The target is a nucleotidyltransferase domain-containing protein from Poribacteria bacterium.

Target sequence: MPYTLVDKIIKAQRAENEKTRKQVLAAVTEILSAITLKYGFSEAYIFGSTVKKGKFHSESDVDIAIFNLSNQHFFSLMAEMSRRLERNVDLYQIEKMDEGLRRKVEEQGLLWKKQDLIF

Starting binder sequence: MPSRLQQIMIKLIAKRPKRRQERLKAQVPLVSDEALEEALRDFSVFYGRRFPEIFREFREAIQ

Predicted structure:
């Protein structure tokens, strides 16, 4: 069955969204690596549509759960990431998450860990 | 009782696009006014034009 013009437009939009998802995911990991020492965290999960193929759209938020993030850094970290990514970032302290959401994050999320250089 | 800057931060968080309010009912941490001011200055770069009334309140609070 031949594809309609509408089908071609939908496929192109889906491809562009997936390209954006991969770019955002790469940017998140680069930013986390750049600011890990500033905010004193060493582990995080990236979750939600950013790590789900086909679920990210141009207005999608970025969801991040951070291990051992101090309360004093919570809003500053969220604000810096939102500014750098030019997107809403929903930030969570993993130790304070509801058990059901935490389980999903740990099962389906992408784990990020700080890489140390040993001197 | 939350400080004026803490109340402004809560207003900003509530106005952001959200997936569900139940996911946002995790407690917002209580932080120092110094940390709130730093964060709100940084948020103003991204949200300042989108939520001008909130950032007017912010500038009044720190004047």
């Amino acid at each position: 069955m031949p594809y309609t013009l509408v089908d071609k437009i939908i496929k192109a939009q889906r491809a562009e969204n997936e390209k954006t998802r991969k770019q955002v995911l790469a940017a998140v990991t680069e930013i986390l690596s750049a600011i890990t020492l500033k905010y004193g965290f060493s582990e995080a999960y990236i979750f939600g549509s950013t790590v789900k193929k086909g679920k990210f759209h141009s207005e999608s938020d970025v969801d991040i759960a951070i291990f051992n993030l101090s309360n004093q850094h919570f809003f500053s970290l969220m604000a810096e990431m939102s500014r750098r990514l030019e997107r809403n970032v929903d930030l969570y302290q993993i130790e304070k998450m509801d058990e059901g959401l935490r389980r999903k994050v740990e099962e389906q999320g992408l784990l990020w860990k700080k890489q140390d250089l040993i001197f | 009782m939350p400080s004026r800057l803490q109340q402004i931060m809560i207003k900003l968080i509530a106005k952001r696009p959200k997936r569900r309010q139940e996911r946002l009912k995790a407690q917002v941490p209580l932080v120092s006014d110094e940390a709130l001011e730093e964060a709100l200055r940084d948020f103003s770069v991204f949200y300042g034009r989108r939520f001008p009334e909130i950032f007017r309140e912010f500038r009044e609070a720190i004047q």

All structures and binding effects described here were predicted by computation, and none was measured.

## Mutant 1: position 31

Predicted affinity after mutating binder valine 31 to lysine was higher. Valine had rested against target Asn71, Gln72 and Phe75 from a loop. Lysine kept those contacts and added a hydrogen bond to the Asn71 backbone, while binder Arg23 engaged target Asp90 and Leu91. Either addition may have helped, and this mutant became the current lead.

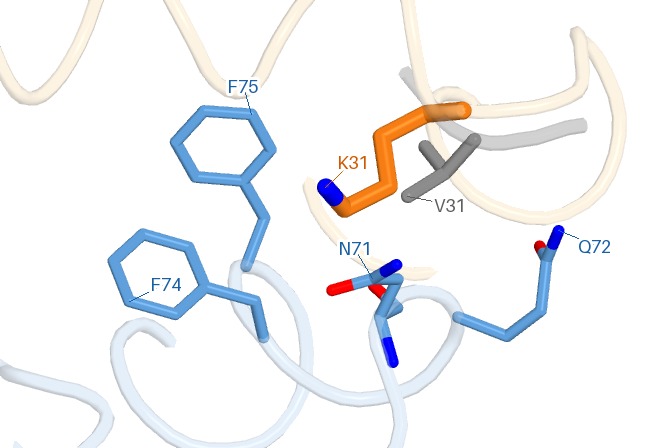
Valine 31 (gray) to lysine (orange), with target Asn71, Gln72, Phe74 and Phe75 (blue). The close-ups each come from a single predicted structure, whose polar contacts are dashed; a bond that most other predictions lack is treated as absent in the text.

## Mutant 2: positions 39 and 43

Engineered into the current lead, alanine 39 to tryptophan and phenylalanine 43 to leucine greatly loosened predicted binding. No reliable complex emerged. These third-helix residues had covered target Phe75, Met78 and Ala79. Tryptophan may have been too bulky, or leucine too small.

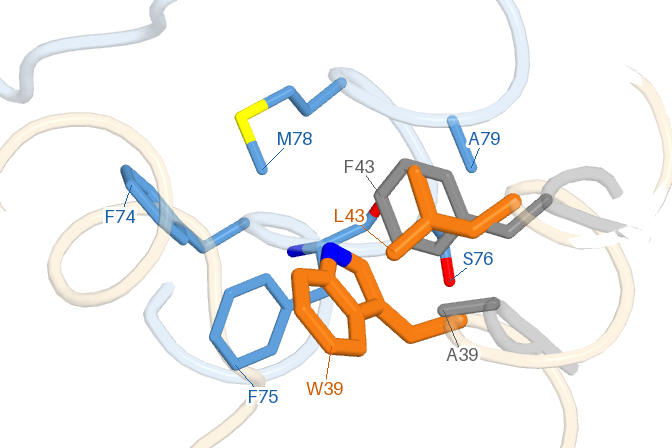
Alanine 39 to tryptophan and phenylalanine 43 to leucine, overlaid on the earlier pose, with target Phe75, Met78 and Ala79.

## Mutant 3: position 38

Swapping glutamate 38 to aspartate did not appreciably alter modelled binding. Glutamate had only grazed target Ser76, and the shorter acid made no lasting contact, so there seemed little to lose. Glutamate stayed.

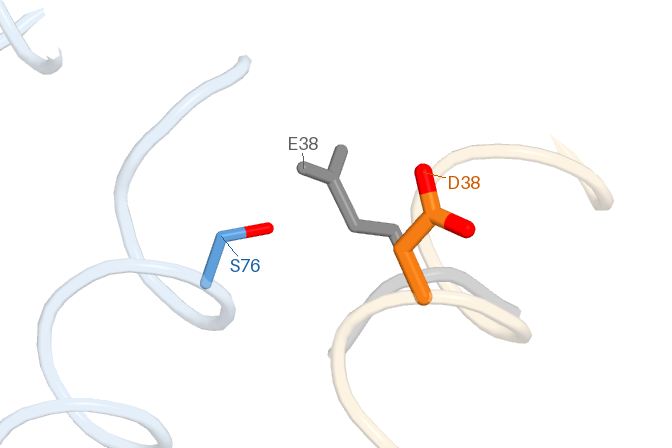
Glutamate 38 to aspartate, with target Ser76.

## Mutant 4: position 24

The computed consequence of leucine 24 to tyrosine was a gain in binding. From the second helix, leucine had lain against target Phe74 and Met78. Tyrosine preserved that packing and added a hydrogen bond to target Asp90. Its ring and hydroxyl apparently suited a hydrophobic patch with an acidic edge, and the mutation was kept.

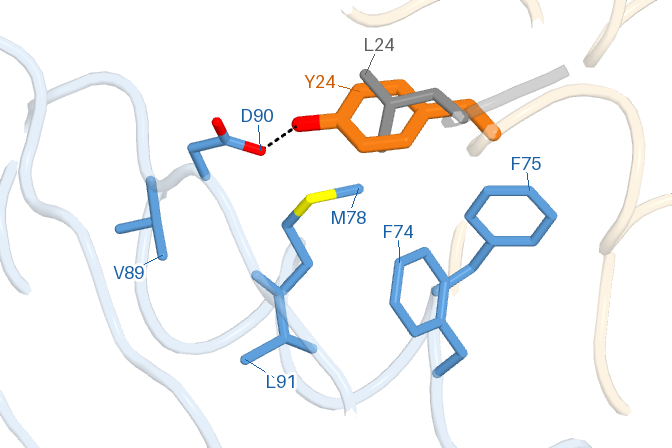
Leucine 24 to tyrosine, with target Phe74, Met78 and Asp90.

## Mutant 5: position 49

If tested, arginine 49 to lysine was expected to come out about level with the current lead. Neither side chain on the third helix held a contact with the target, and the charge was conserved. The mutation was not adopted.

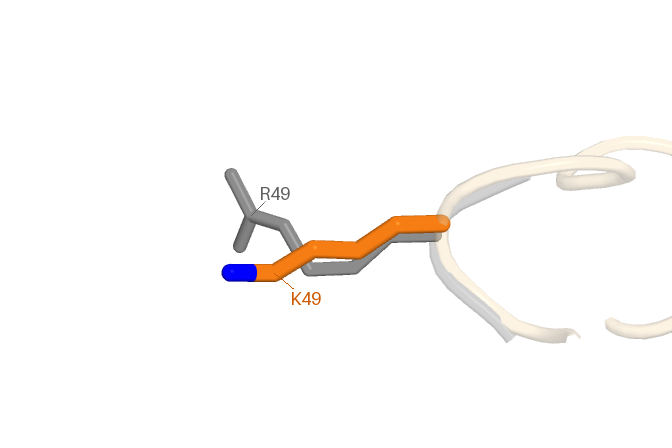
Arginine 49 to lysine, with no target residue near enough to draw.

## Mutant 6: positions 24 and 39

Predicted affinity following tyrosine 24 to asparagine and alanine 39 to serine was far lower. The binder could not be placed with confidence. Both mutations put small polar groups against hydrophobic target surface, at Phe74 and Met78 for the first and Phe75 for the second, so either could have been responsible.

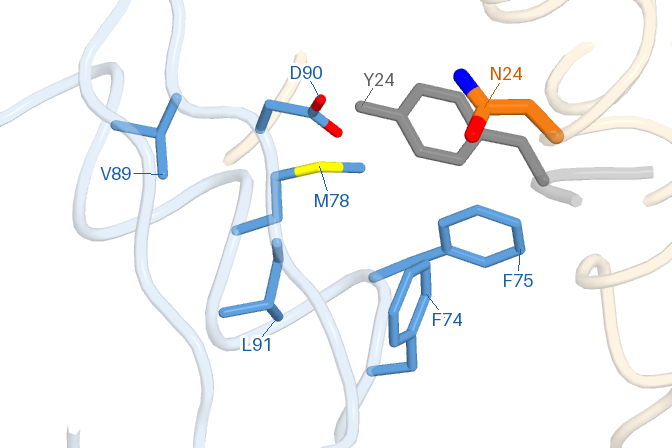
Tyrosine 24 to asparagine, overlaid on the earlier pose, with target Phe74, Met78 and Asp90.

## Mutant 7: positions 24 and 30

Built into the current lead, tyrosine 24 to leucine and leucine 30 to tryptophan severely weakened modelled binding. No dependable pose remained. Leucine could not hydrogen-bond to target Asp90, but mutant 1 had docked with Leu24 and differed only at position 30. Suspicion therefore fell on tryptophan, in a loop position that had touched target Asn71.

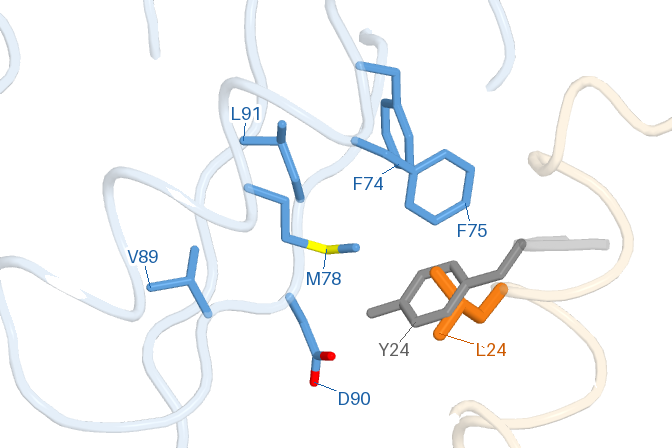
Tyrosine 24 to leucine, with target Phe74, Met78 and Asp90.

## Mutant 8: positions 9 and 46

Substituting methionine 9 to isoleucine and phenylalanine 46 to glutamate greatly impaired predicted binding. Isoleucine, in the first helix, still met target Phe75. On the third helix, glutamate kept contact with target Glu86 and Arg87 but lost Ser82 and Asn88. An acid beside Glu86 was a plausible cause, although neither mutation was tried alone.

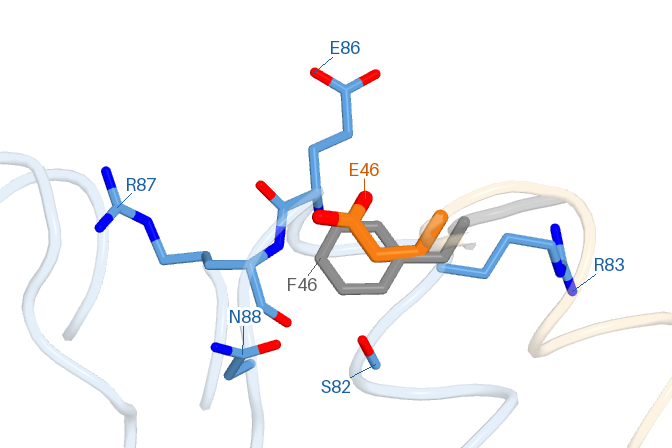
Phenylalanine 46 to glutamate, with target Ser82, Glu86, Arg87 and Asn88.

## Mutant 9: positions 34 and 46

For glutamate 34 to alanine with phenylalanine 46 to histidine, the computed result was a gain in binding. Loop position 34 had no lasting target contact before or after. Histidine retained ring packing on target Ser82, Glu86 and Arg87 and hydrogen-bonded to Asn88, plausibly suiting this polar surface. Binder Glu38 also formed a salt bridge with target Lys38. The credit could not be divided, and both mutations entered the current lead.

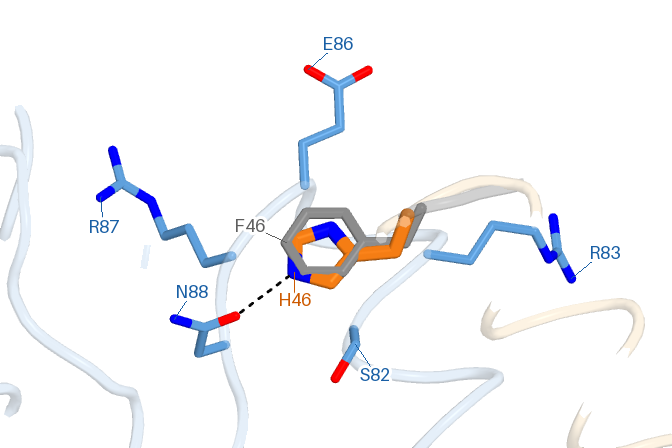
Phenylalanine 46 to histidine, with target Ser82, Glu86, Arg87 and Asn88.

## Mutant 10: position 31

Reverting lysine 31 to valine was predicted to fall far behind the current lead. Lysine by now had no persistent target contact, whereas valine packed on target Asn71, Gln72 and Phe75. However, the pose shifted, and binder Arg20 lost its salt bridges to target Asp61 and Asp90, while binder Arg16 gained one to Asp90. Lysine perhaps mattered through the binder's overall placement.

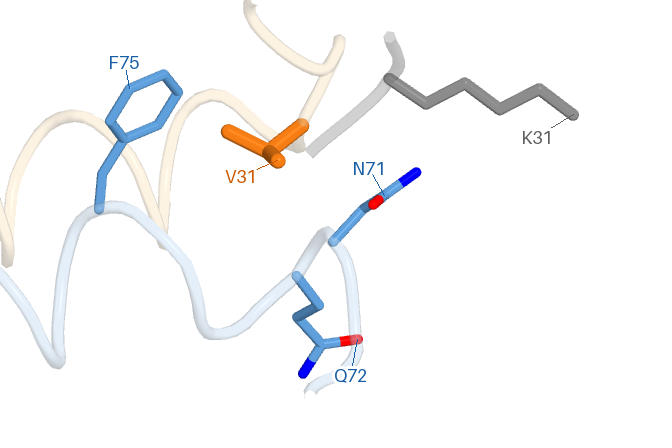
Lysine 31 to valine, with the old binder overlaid on the new pose, beside target Asn71, Gln72 and Phe75.

## Mutant 11: positions 27 and 35

Predicted affinity after glutamine 27 to methionine and alanine 35 to glycine was higher. On the second helix, methionine gave up a hydrogen bond to target Gln93, kept contact with Phe74 and Phe75, and reached Asn71. Glycine, in the loop, lost a backbone hydrogen bond to target Ser76. A more hydrophobic partner for the two rings may have outweighed these losses, though glycine's share was unknown. Both mutations were carried forward.

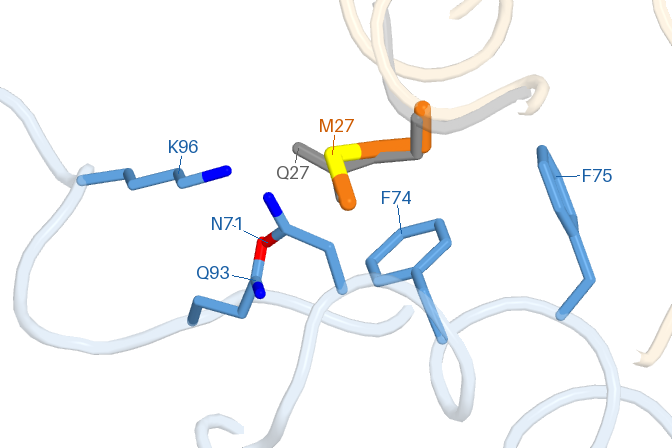
Glutamine 27 to methionine, with target Asn71, Phe74, Phe75 and Gln93.

## Mutant 12: positions 39 and 42

Introduced into the current lead, alanine 39 to glutamate and aspartate 42 to glycine sharply loosened computed binding. No credible complex was found. The first put a charge where alanine had met target Phe75 and Ser76. The second removed a salt bridge to target Arg83 and may have destabilized the third helix.

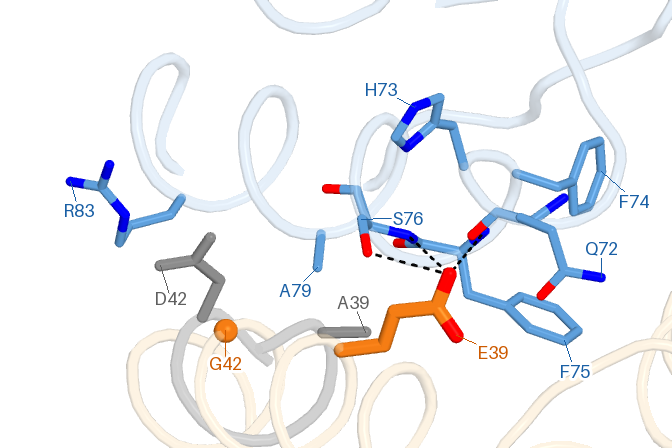
Alanine 39 to glutamate and aspartate 42 to glycine, with target Phe75, Ser76, Ala79 and Arg83.

## Mutant 13: position 43

Changing phenylalanine 43 to tyrosine left modelled binding about the same. Tyrosine kept contact with target Ala79 but lost Phe75 and Met78. The contacts did not explain why this cost so little. Phenylalanine was retained.

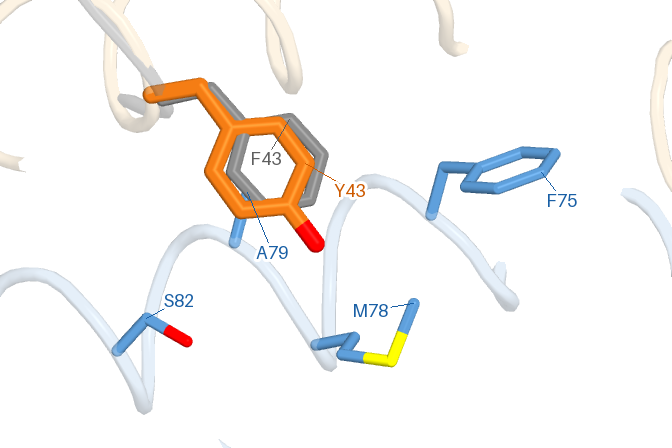
Phenylalanine 43 to tyrosine, with target Phe75, Met78 and Ala79.

## Mutant 14: position 13

The predicted consequence of isoleucine 13 to threonine was a large loss of binding. Isoleucine had packed against target Phe75 from the first helix, and the smaller, more polar threonine scarcely reached it. The salt bridge from binder Glu38 also disappeared. New hydrogen bonds from binder Lys31 to target Gln72 and Ser76 apparently could not compensate.

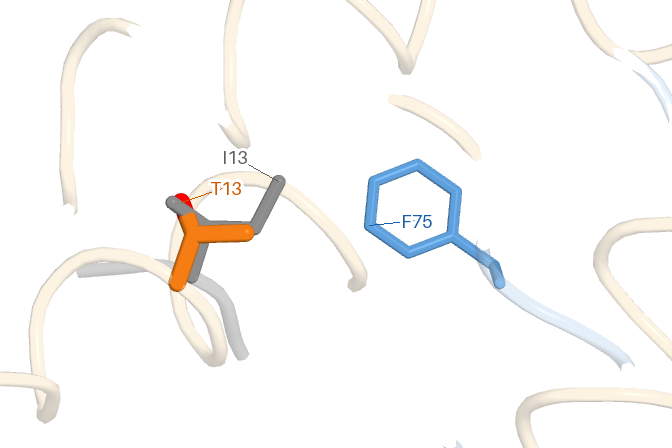
Isoleucine 13 to threonine, with target Phe75.

## Mutant 15: position 16

If tested, arginine 16 to glutamine was expected to roughly match the current lead. This loop arginine had formed a salt bridge with target Asp90 in the starting design, but now only brushed Asn88, and glutamine made no stable contact. Binder Arg20 and Arg23 had seemingly taken over its role. The lead was unchanged.

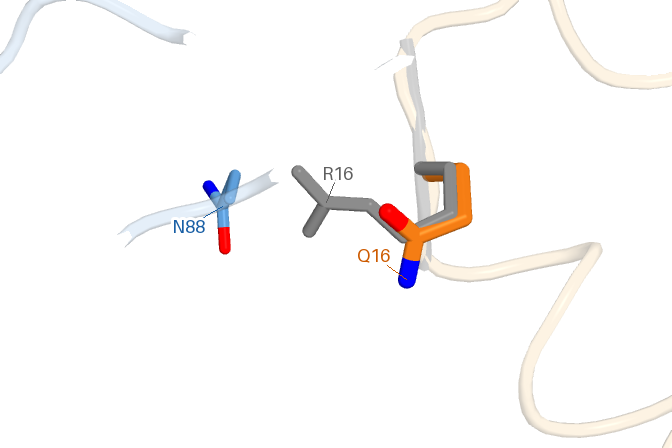
Arginine 16 to glutamine, with target Asn88.

## Mutant 16: position 24

Computed affinity following tyrosine 24 to histidine was far lower. Histidine still hydrogen-bonded to target Asp90 and touched Phe74 and Met78, but lost Phe75. The hydrogen bond thus seemed insufficient without a larger, more hydrophobic ring.

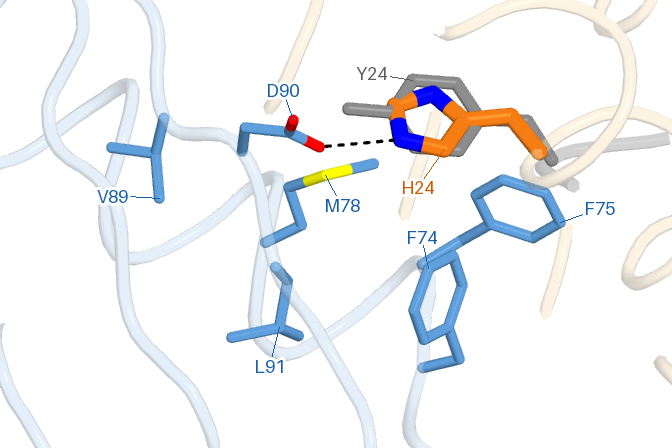
Tyrosine 24 to histidine, with target Phe74, Phe75, Met78 and Asp90.

## Mutant 17: position 38

Placed in the current lead, glutamate 38 to glutamine greatly weakened predicted binding. The neutral amide lost both the salt bridge to target Lys38 and the contact with Ser76. The charge probably mattered, since the aspartate tolerated earlier had preserved it, although that mutant preceded the salt bridge.

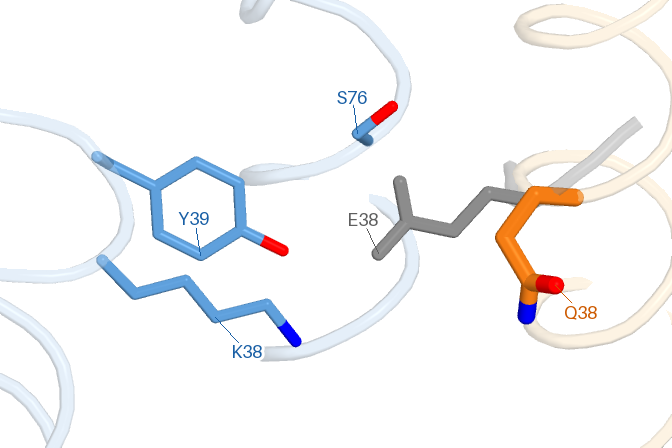
Glutamate 38 to glutamine, with target Lys38, Tyr39 and Ser76.

## Mutant 18: positions 20 and 24

Exchanging arginine 20 to isoleucine and tyrosine 24 to leucine severely impaired modelled binding. Isoleucine still touched target Asp90 but could not form arginine's salt bridges with it and Asp61. Leucine kept the packing on target Phe74, Phe75 and Met78 without the hydrogen bond to Asp90. Together, these polar losses from the second helix probably explained the decline.

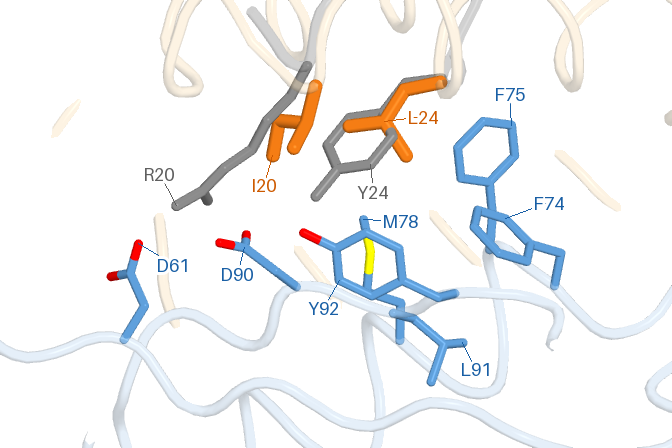
Arginine 20 to isoleucine and tyrosine 24 to leucine, with target Asp61, Phe74, Met78 and Asp90.

## Mutant 19: positions 23 and 45

For arginine 23 to glycine with valine 45 to leucine, the computed result was a large loss of binding. Leucine touched target Arg83 as valine had. Glycine gave up a salt bridge to target Asp90 and hydrogen bonds to Tyr92 and the Leu91 backbone. It may also have loosened the second helix, making it the likelier, though unproven, cause.

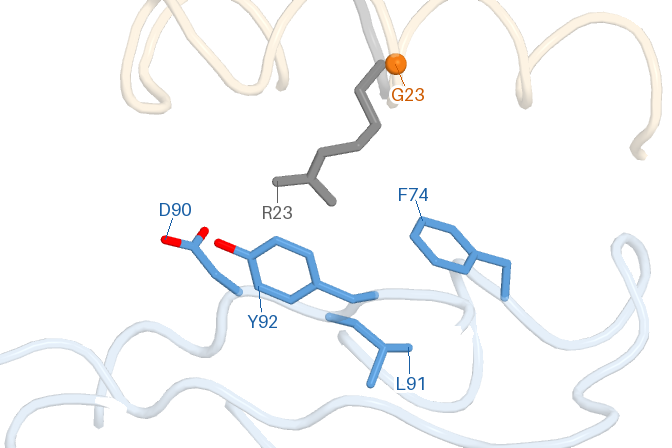
Arginine 23 to glycine, with target Asp90, Leu91 and Tyr92.

## What the predictions favored

Mutant 11 was the best design overall, with a confidently modelled interface and predicted binding far better than at the start. It carried Tyr24, Met27, Lys31, Ala34, Gly35 and His46.

Final sequence: MPSRLQQIMIKLIAKRPKRRQERYKAMVPLKSDAGLEEALRDFSVHYGRRFPEIFREFREAIQ

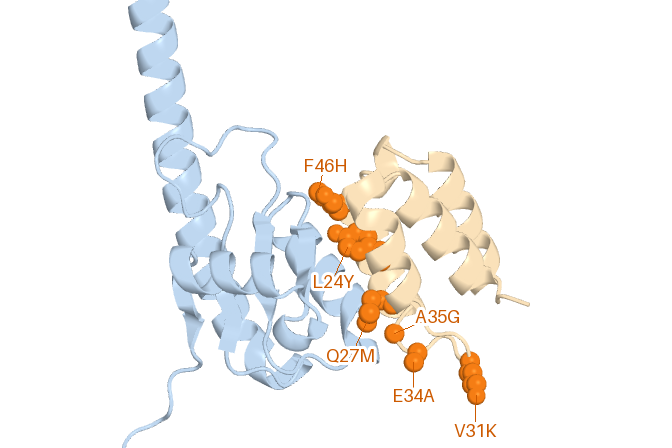
The final complex, with the target pale blue, the binder pale orange and the mutated side chains as orange spheres.

The predictions favored hydrophobic cover for target Phe74, Phe75 and Met78, supplied by binder Met9, Ile13, Tyr24, Met27, Val28, Ala39 and Phe43. Tyrosine suited position 24 best of the residues tried, apparently because it joined that cover to a hydrogen bond with target Asp90. Beside it, the target's acidic Asp61 and Asp90 were served by binder arginines at 20 and 23.

Along the binder's third helix, the models favored an acid at 38 for target Lys38, retained Asp42 against Arg83, and accommodated hydrogen-bonding rings at 46 and 47 near Asn88. Lysine was preferred to valine at binder position 31 despite its lack of a lasting contact.

The predictions argued against smaller, more polar residues at binder positions 13 and 24, and against neutralizing Glu38. On the weaker evidence of paired mutations, they also discouraged replacing Arg20, Arg23, Ala39 or Asp42, and placing tryptophan at 30 or an acid at 46.